Side-chain swaps in a nanobody against a VOC domain-containing protein

Target, a VOC domain-containing protein: MKILQTLSRLYVNDLTSALEFHEELLGSPAAMRFKIPQIGLELAQIENILLIAGSDEALKPFRSTQATFLVDSLDEFKAYLEEKGAEILRGPNKVPTGKNMTVKHPDGSIVEYVEHSNRPENKK

Starting nanobody, numbered sequentially along the chain: QVKLQQSGGGLVQPGGSLRLSCAASESIGSLSVMGWYRQAPGNQRELVATITSDGSTNYADSVKGRFTISRDNAKNTVYLQMNNLEPGDTAVYYCNLDLTLVPLLSAPYWGQGTQVTVSS

Co-folded model of the target and the binder:
Amino acid sequence: MKILQTLSRLYVNDLTSALEFHEELLGSPAAMRFKIPQIGLELAQIENILLIAGSDEALKPFRSTQATFLVDSLDEFKAYLEEKGAEILRGPNKVPTGKNMTVKHPDGSIVEYVEHSNRPENKK
Amino acid sequence: QVKLQQSGGGLVQPGGSLRLSCAASESIGSLSVMGWYRQAPGNQRELVATITSDGSTNYADSVKGRFTISRDNAKNTVYLQMNNLEPGDTAVYYCNLDLTLVPLLSAPYWGQGTQVTVSS
């Protein structure tokens, strides 16, 4: 069981300006950008940063989650985390892209764990 | 903003039945997982059942064969039919909606909770 990538979640009110700032800061273009109009959010990934943009009201349900961990096996991580005293707040849920869950670690930090069902062989 | 409104619950004798309902305020269609969690006093919240928009279900071992989850996508509503209730099923039951529209973000929304009490 391995953590494949860790993403820091940054919550902002305007994606365009935050994206311009972070692309310049990191010297890299965003790898992905996506709109979620159903909940009033936009997001972008730049290296190990996940920008999540929306109004304060739209962001409120998400702000407590501090990181996203991409993992090789969600079920193995669930068993391990529960044995270590972590709390599964949500999931595991099967979704078209794989599985995910939200976990409260024993220290109180909240992390979303994501397993992709079809990982690319060559990462971009 | 998505809101979840729960209904149902109450007091029932062992062996009895209850049906919980949870309606979402917005049409959110095929990009959601809906479900039920429960929390008894002094315990952590635990998964009871989930259902995908295409109807695939998952159940906790403790409720398999007794509880049935279903959803009506046209009404944005999920149901939990609880049969053969036991005192160990006593808890506050929370509806959950999870929008998983992108690989890196899930969007969990929670209902207000409803009490289910099974007492002899």

All structures and outcomes here are computed predictions, and none has been checked by experiment.

1. What does p.Asn96Gln/p.Tyr109Val do in the binder's CDR3 loop? Result: The mutant ranks about level, so the parent sequence stays. Val109 gives up tyrosine's packing against target Ile39 and Pro61, while position 96 remains marginal. Contacts elsewhere are both gained and lost, and may balance out.

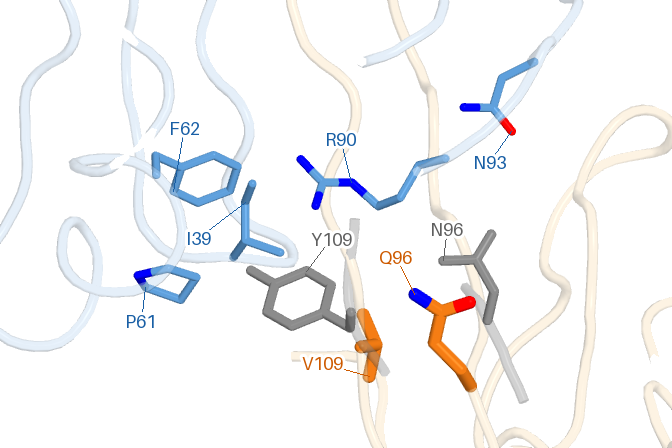
The p.Asn96Gln/p.Tyr109Val sites, with old side chains gray, new ones orange, and target residues including Ile39, Pro61 and Arg90 blue. In every panel, a dashed line is a polar contact in that particular model; a bond that most other predictions lack is treated as absent in the text.

2. How does p.Leu99Val/p.Leu101Ile/p.Pro103Gln fare in CDR3? Result: It ranks far higher and becomes the parent sequence. Ile101 reaches target Phe34 and Leu43 as well as Ile36. Gln103 adds target Thr97 and keeps the backbone hydrogen bond to His116, while Val99 makes no lasting contact. Fuller coverage of the hydrophobic patch may explain the gain, though no swap is tested alone.

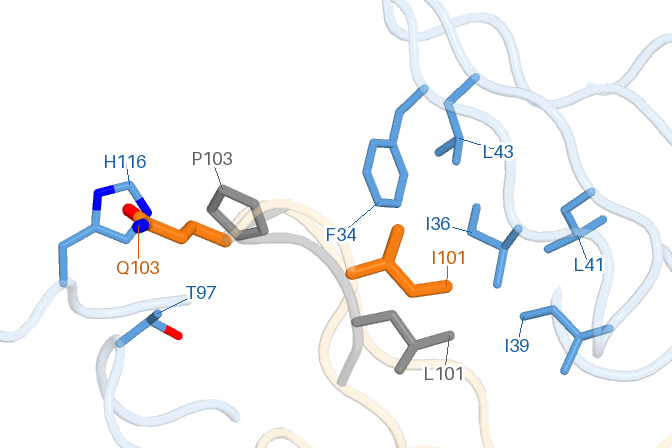
The p.Leu101Ile/p.Pro103Gln sites with target Phe34, Ile36, Leu43, Thr97 and His116.

3. What follows from p.Leu31Arg/p.Leu105Gln/p.Tyr109Glu, spanning CDR1 and CDR3? Result: The set is expected to hurt greatly, and no reliable pose emerges. In the parent sequence, Leu31 rests on target Val95 and Pro96, and Leu105 on Arg9, Leu43 and Phe62. These mostly nonpolar surfaces probably suit charged or polar replacements poorly.

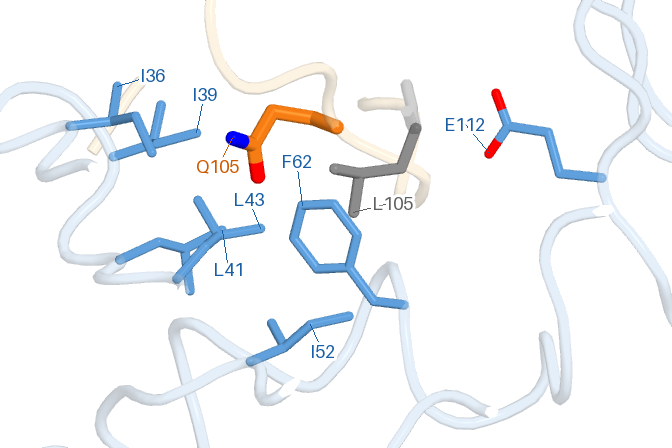
The p.Leu105Gln swap, overlaid on the earlier pose, with target Leu43, Ile52 and Phe62.

4. Where does the CDR3 mutant p.Val102Leu/p.Gln103Ala/p.Leu104Tyr rank? Result: Far lower. Leu102 adds target Met32, but Ala103 loses Thr97 and the hydrogen bond to His116. Tyr104 trades target Leu50 and Leu70 for Met32 and a hydrogen bond to Gln45, suggesting that its bulkier, polar-tipped ring fits leucine's site badly.

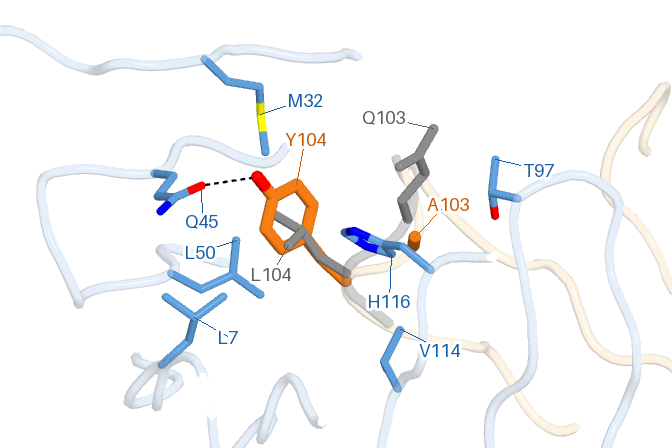
The p.Gln103Ala/p.Leu104Tyr sites with target Met32, Gln45, Leu50 and His116.

5. Does p.Asp98Thr in CDR3 matter? Result: The ranking hardly moves, and the swap is not kept. Asp98's salt bridge to target Arg90 and hydrogen bond to Asn93 give way to simple packing on Asn93. The charge pair therefore seems dispensable.

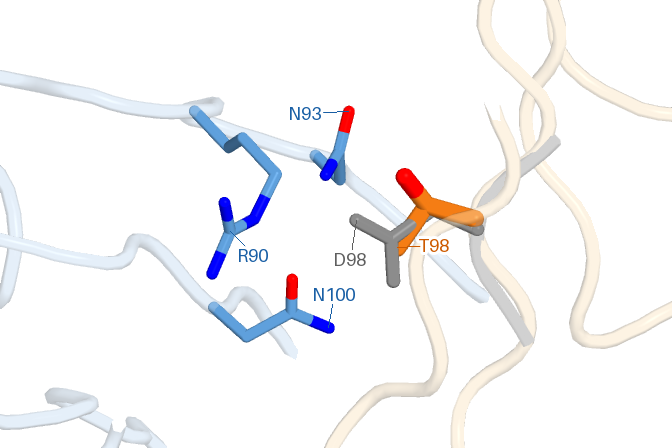
The p.Asp98Thr swap with target Arg90, Asn93 and Asn100.

6. What happens with p.Leu104Lys/p.Ser106Tyr in CDR3? Result: The mutant ranks lower and adopts a different pose. Lys104 leaves target Leu7, Leu50 and Leu70 for Asn93, and Tyr106 meets target Pro96 instead of hydrogen bonding to Arg90 and Glu112. The cost of burying a charge, or of fitting a ring into serine's space, may drive the shift.

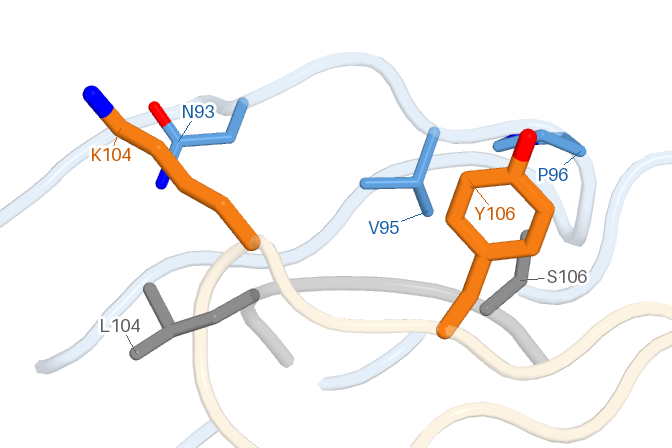
The p.Leu104Lys/p.Ser106Tyr sites, with the old binder overlaid on the new pose, near target Asn93, Val95 and Pro96.

7. How does CDR3 respond to p.Asp98Val/p.Ile101Phe/p.Leu105Met? Result: These swaps are expected to hurt badly, leaving the binder's placement uncertain. Ile101 and Leu105 both touch target Leu43 in the parent sequence, and their replacements are still hydrophobic, so shape may matter there. Valine also cannot form Asp98's salt bridge.

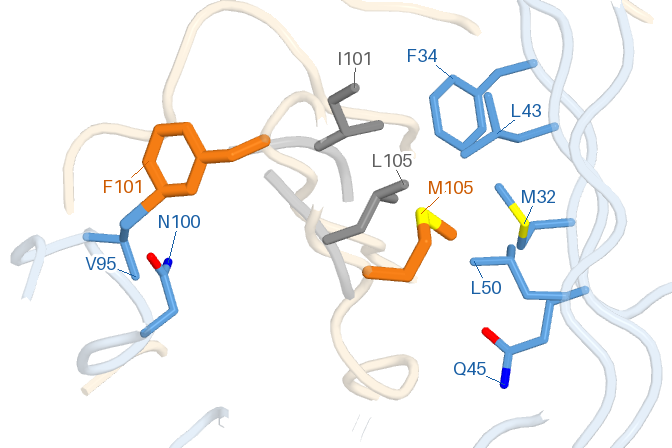
The p.Ile101Phe/p.Leu105Met sites with target Phe34, Leu43 and Leu50.

8. What about p.Val33Ile/p.Gln103Gly/p.Leu104Tyr, in CDR1 and CDR3? Result: It ranks far lower, without a dependable pose. Ile33 enlarges a side chain that sat against target Asn93, glycine removes the one that met Thr97 and His116, and Tyr104 may again be too large for the target's leucine cluster.

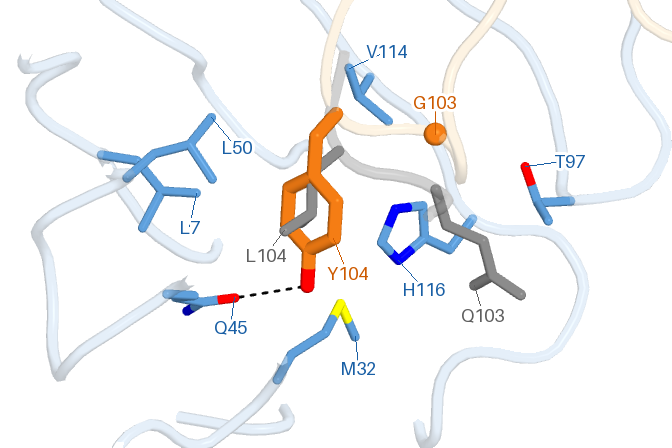
The p.Gln103Gly/p.Leu104Tyr sites with target Leu7, Leu50, Thr97 and His116.

9. What does p.Leu105Ile alone do in CDR3? Result: It is expected to help and joins the parent sequence. Ile105 retains target Arg9, Leu43 and Phe62 and adds Ile52, although binder Leu31 loses target Val95. The two side chains are the same size, so branching nearer the backbone apparently fits this site better.

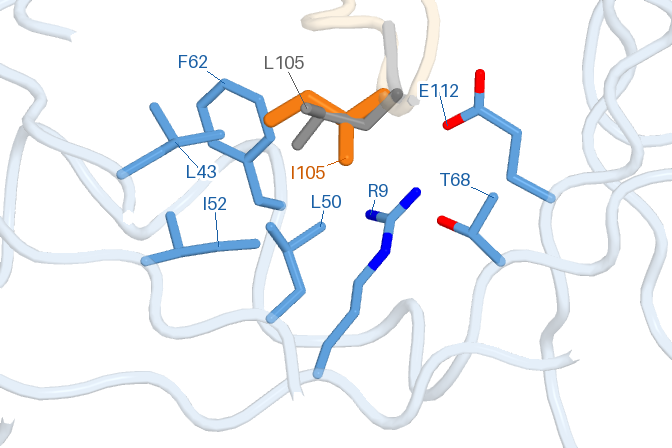
The p.Leu105Ile swap with target Arg9, Leu43, Ile52 and Phe62.

10. How does p.Ile28Leu/p.Asp98Glu, in CDR1 and CDR3, compare? Result: It roughly ties with the parent sequence, which is retained. The longer Glu98 keeps the salt bridge to target Arg90 and packs against it, but loses the hydrogen bond to Asn93. Leu28 only grazes target Gln38 and Ile39.

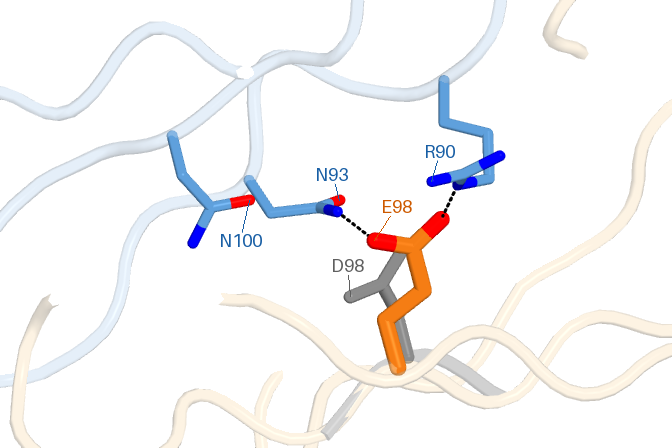
The p.Asp98Glu swap with target Arg90 and Asn93.

11. What is the effect of p.Ile105Asn in CDR3? Result: This single swap ranks far lower, and the binder cannot be placed reliably. Isoleucine lay against target Arg9, Leu43, Ile52 and Phe62. An amide there would probably shed water without finding enough hydrogen-bond partners to compensate.

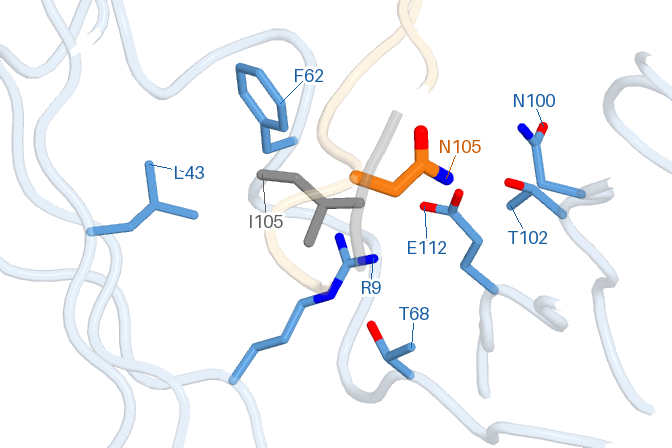
The p.Ile105Asn swap, overlaid on the earlier pose, with target Arg9, Leu43 and Phe62.

12. How does p.Asn58Ser/p.Thr100Pro/p.Val102Thr fare across CDR2 and CDR3? Result: The combination is expected to hurt severely. Pro100 still meets target Val95 but loses threonine's hydrogen bond to target Asn100, and Thr102 brings a hydroxyl to the nonpolar contact with target Phe34. Either could be costly, whereas binder position 58 had little contact to lose.

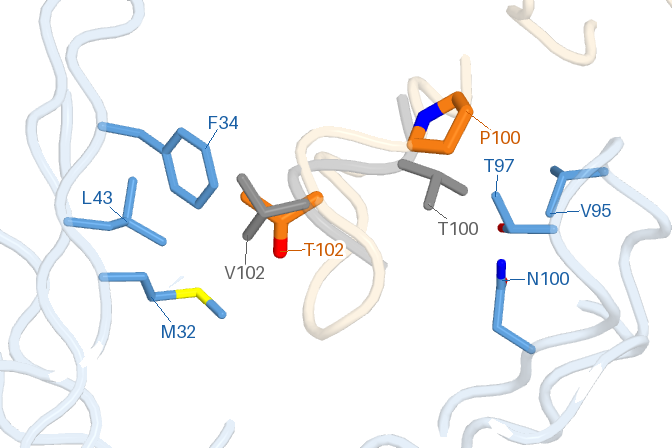
The p.Thr100Pro/p.Val102Thr sites with target Phe34, Val95 and Asn100.

13. What comes of p.Leu31Val/p.Thr100Ser in CDR1 and CDR3? Result: The pair ranks lower. Val31 loses leucine's packing on target Pro96, and Ser100 merely brushes target Val95 and Asn100, where threonine packed and hydrogen bonded. The smaller side chains seem to leave this surface underfilled.

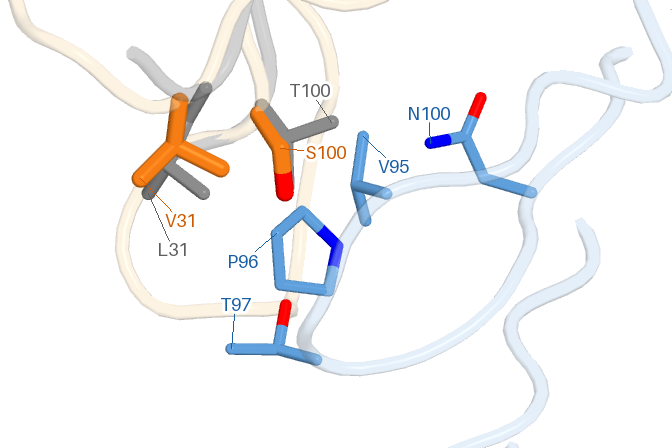
The p.Leu31Val/p.Thr100Ser sites with target Val95, Pro96 and Asn100.

14. Where does p.Ile28Leu/p.Asn96Tyr, in CDR1 and CDR3, land? Result: It ranks higher, and both swaps enter the parent sequence. Asn96 scarcely reached target Arg90, whereas Tyr96 lies against it and hydrogen bonds to Asn93, while binder Asp98 loses its bonds to both. Leu28 stays peripheral, so an aromatic ring against arginine is a plausible explanation, although that swap is not isolated.

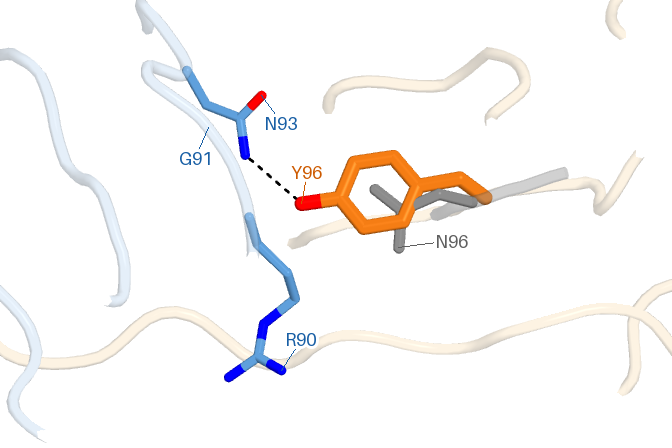
The p.Asn96Tyr swap with target Arg90, Gly91 and Asn93.

15. What does p.Thr100Asp/p.Ser106Gly/p.Ala107Val do to CDR3? Result: It is expected to hurt greatly, with no trustworthy pose. Aspartate puts a charge where Thr100 met target Val95, glycine removes the hydroxyl that bonded to target Glu112, and valine adds bulk beside target Phe62. Any of these could contribute.

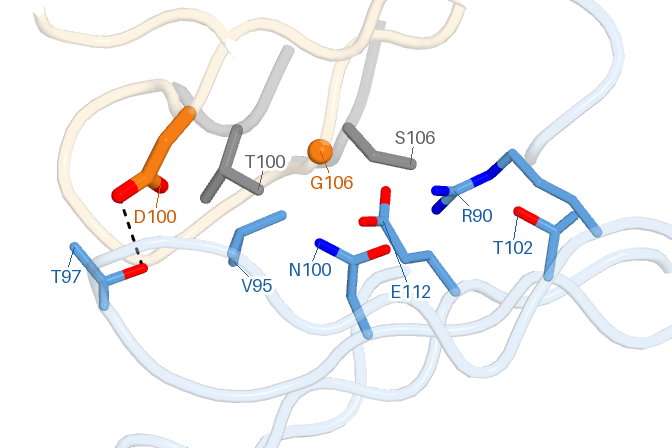
The p.Thr100Asp/p.Ser106Gly sites with target Val95, Asn100 and Glu112.

16. How does the CDR3 mutant p.Tyr96Phe/p.Ile101Val/p.Ser106Pro rank? Result: Far lower, and its pose is unresolved. Phe96 lacks the hydroxyl for bonding to target Asn93, and Val101 offers less surface to Phe34, Ile36 and Leu43. Pro106 has neither a hydroxyl nor a backbone NH, which probably breaks the link to target Glu112.

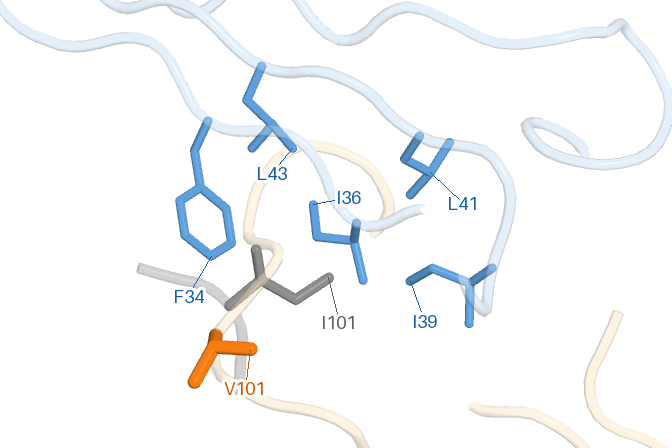
The p.Ile101Val swap, overlaid on the earlier pose, with target Phe34, Ile36 and Leu43.

17. What happens with p.Leu104Ile/p.Ser106Tyr in CDR3? Result: The mutant ranks far lower and yields no convincing placement. Isoleucine may fit target Leu7, Leu50 and Leu70 less well than leucine, and tyrosine may be too long to reproduce serine's bonds to target Glu112.

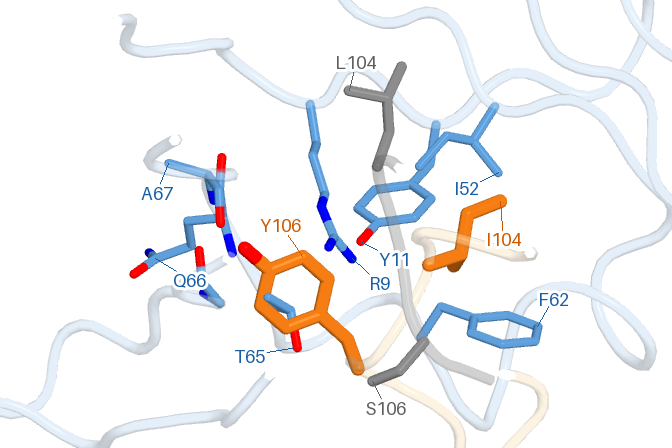
The p.Leu104Ile/p.Ser106Tyr sites, overlaid on the earlier pose, with target Arg9, Phe62 and Glu112.

The best design is mutant 14, which carries p.Ile28Leu/p.Asn96Tyr/p.Leu99Val/p.Leu101Ile/p.Pro103Gln/p.Leu105Ile. It ranks far higher than the starting nanobody, and its interface is predicted with confidence.

Final sequence: QVKLQQSGGGLVQPGGSLRLSCAASESLGSLSVMGWYRQAPGNQRELVATITSDGSTNYADSVKGRFTISRDNAKNTVYLQMNNLEPGDTAVYYCYLDVTIVQLISAPYWGQGTQVTVSS

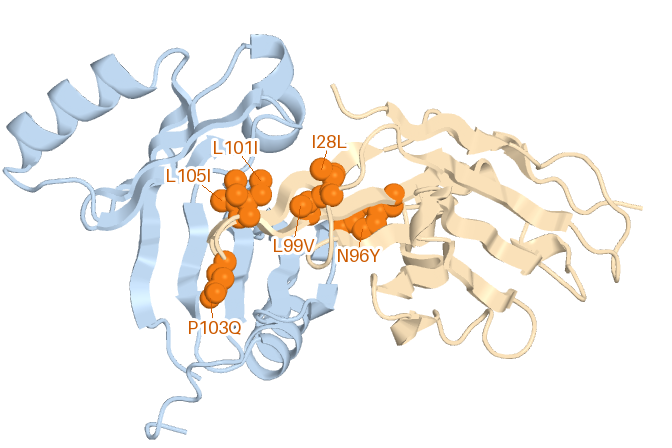
The whole final complex, with the target pale blue, the binder pale orange and side chains that differ from the start as orange spheres.

The predictions favor a binder whose CDR3 covers the target's hydrophobic strands with well-fitted aliphatic side chains. Binder Ile101 and Val102 sit around target Phe34, Leu104 among target Leu7, Leu50 and Leu70, and Ile105 against target Leu43 and Ile52. The evidence is clearest at 105, where single swaps put isoleucine above leucine and asparagine far below isoleucine. The other preferences are inferred from combined swaps.

Around this core, the favored side chains pack or hydrogen bond at the right reach: binder Tyr96 with target Arg90 and Asn93, Thr100 with target Val95 and Asn100, Gln103 with target Thr97 and His116, a small Ser106 with target Glu112, and Leu31 with target Pro96. Binder position 98 appears not to need its charge. The predictions argue against polar or charged residues in the core, aromatic rings at 101 or 104, trimming 31 and 100 together, and replacing Ser106 with glycine, proline or tyrosine.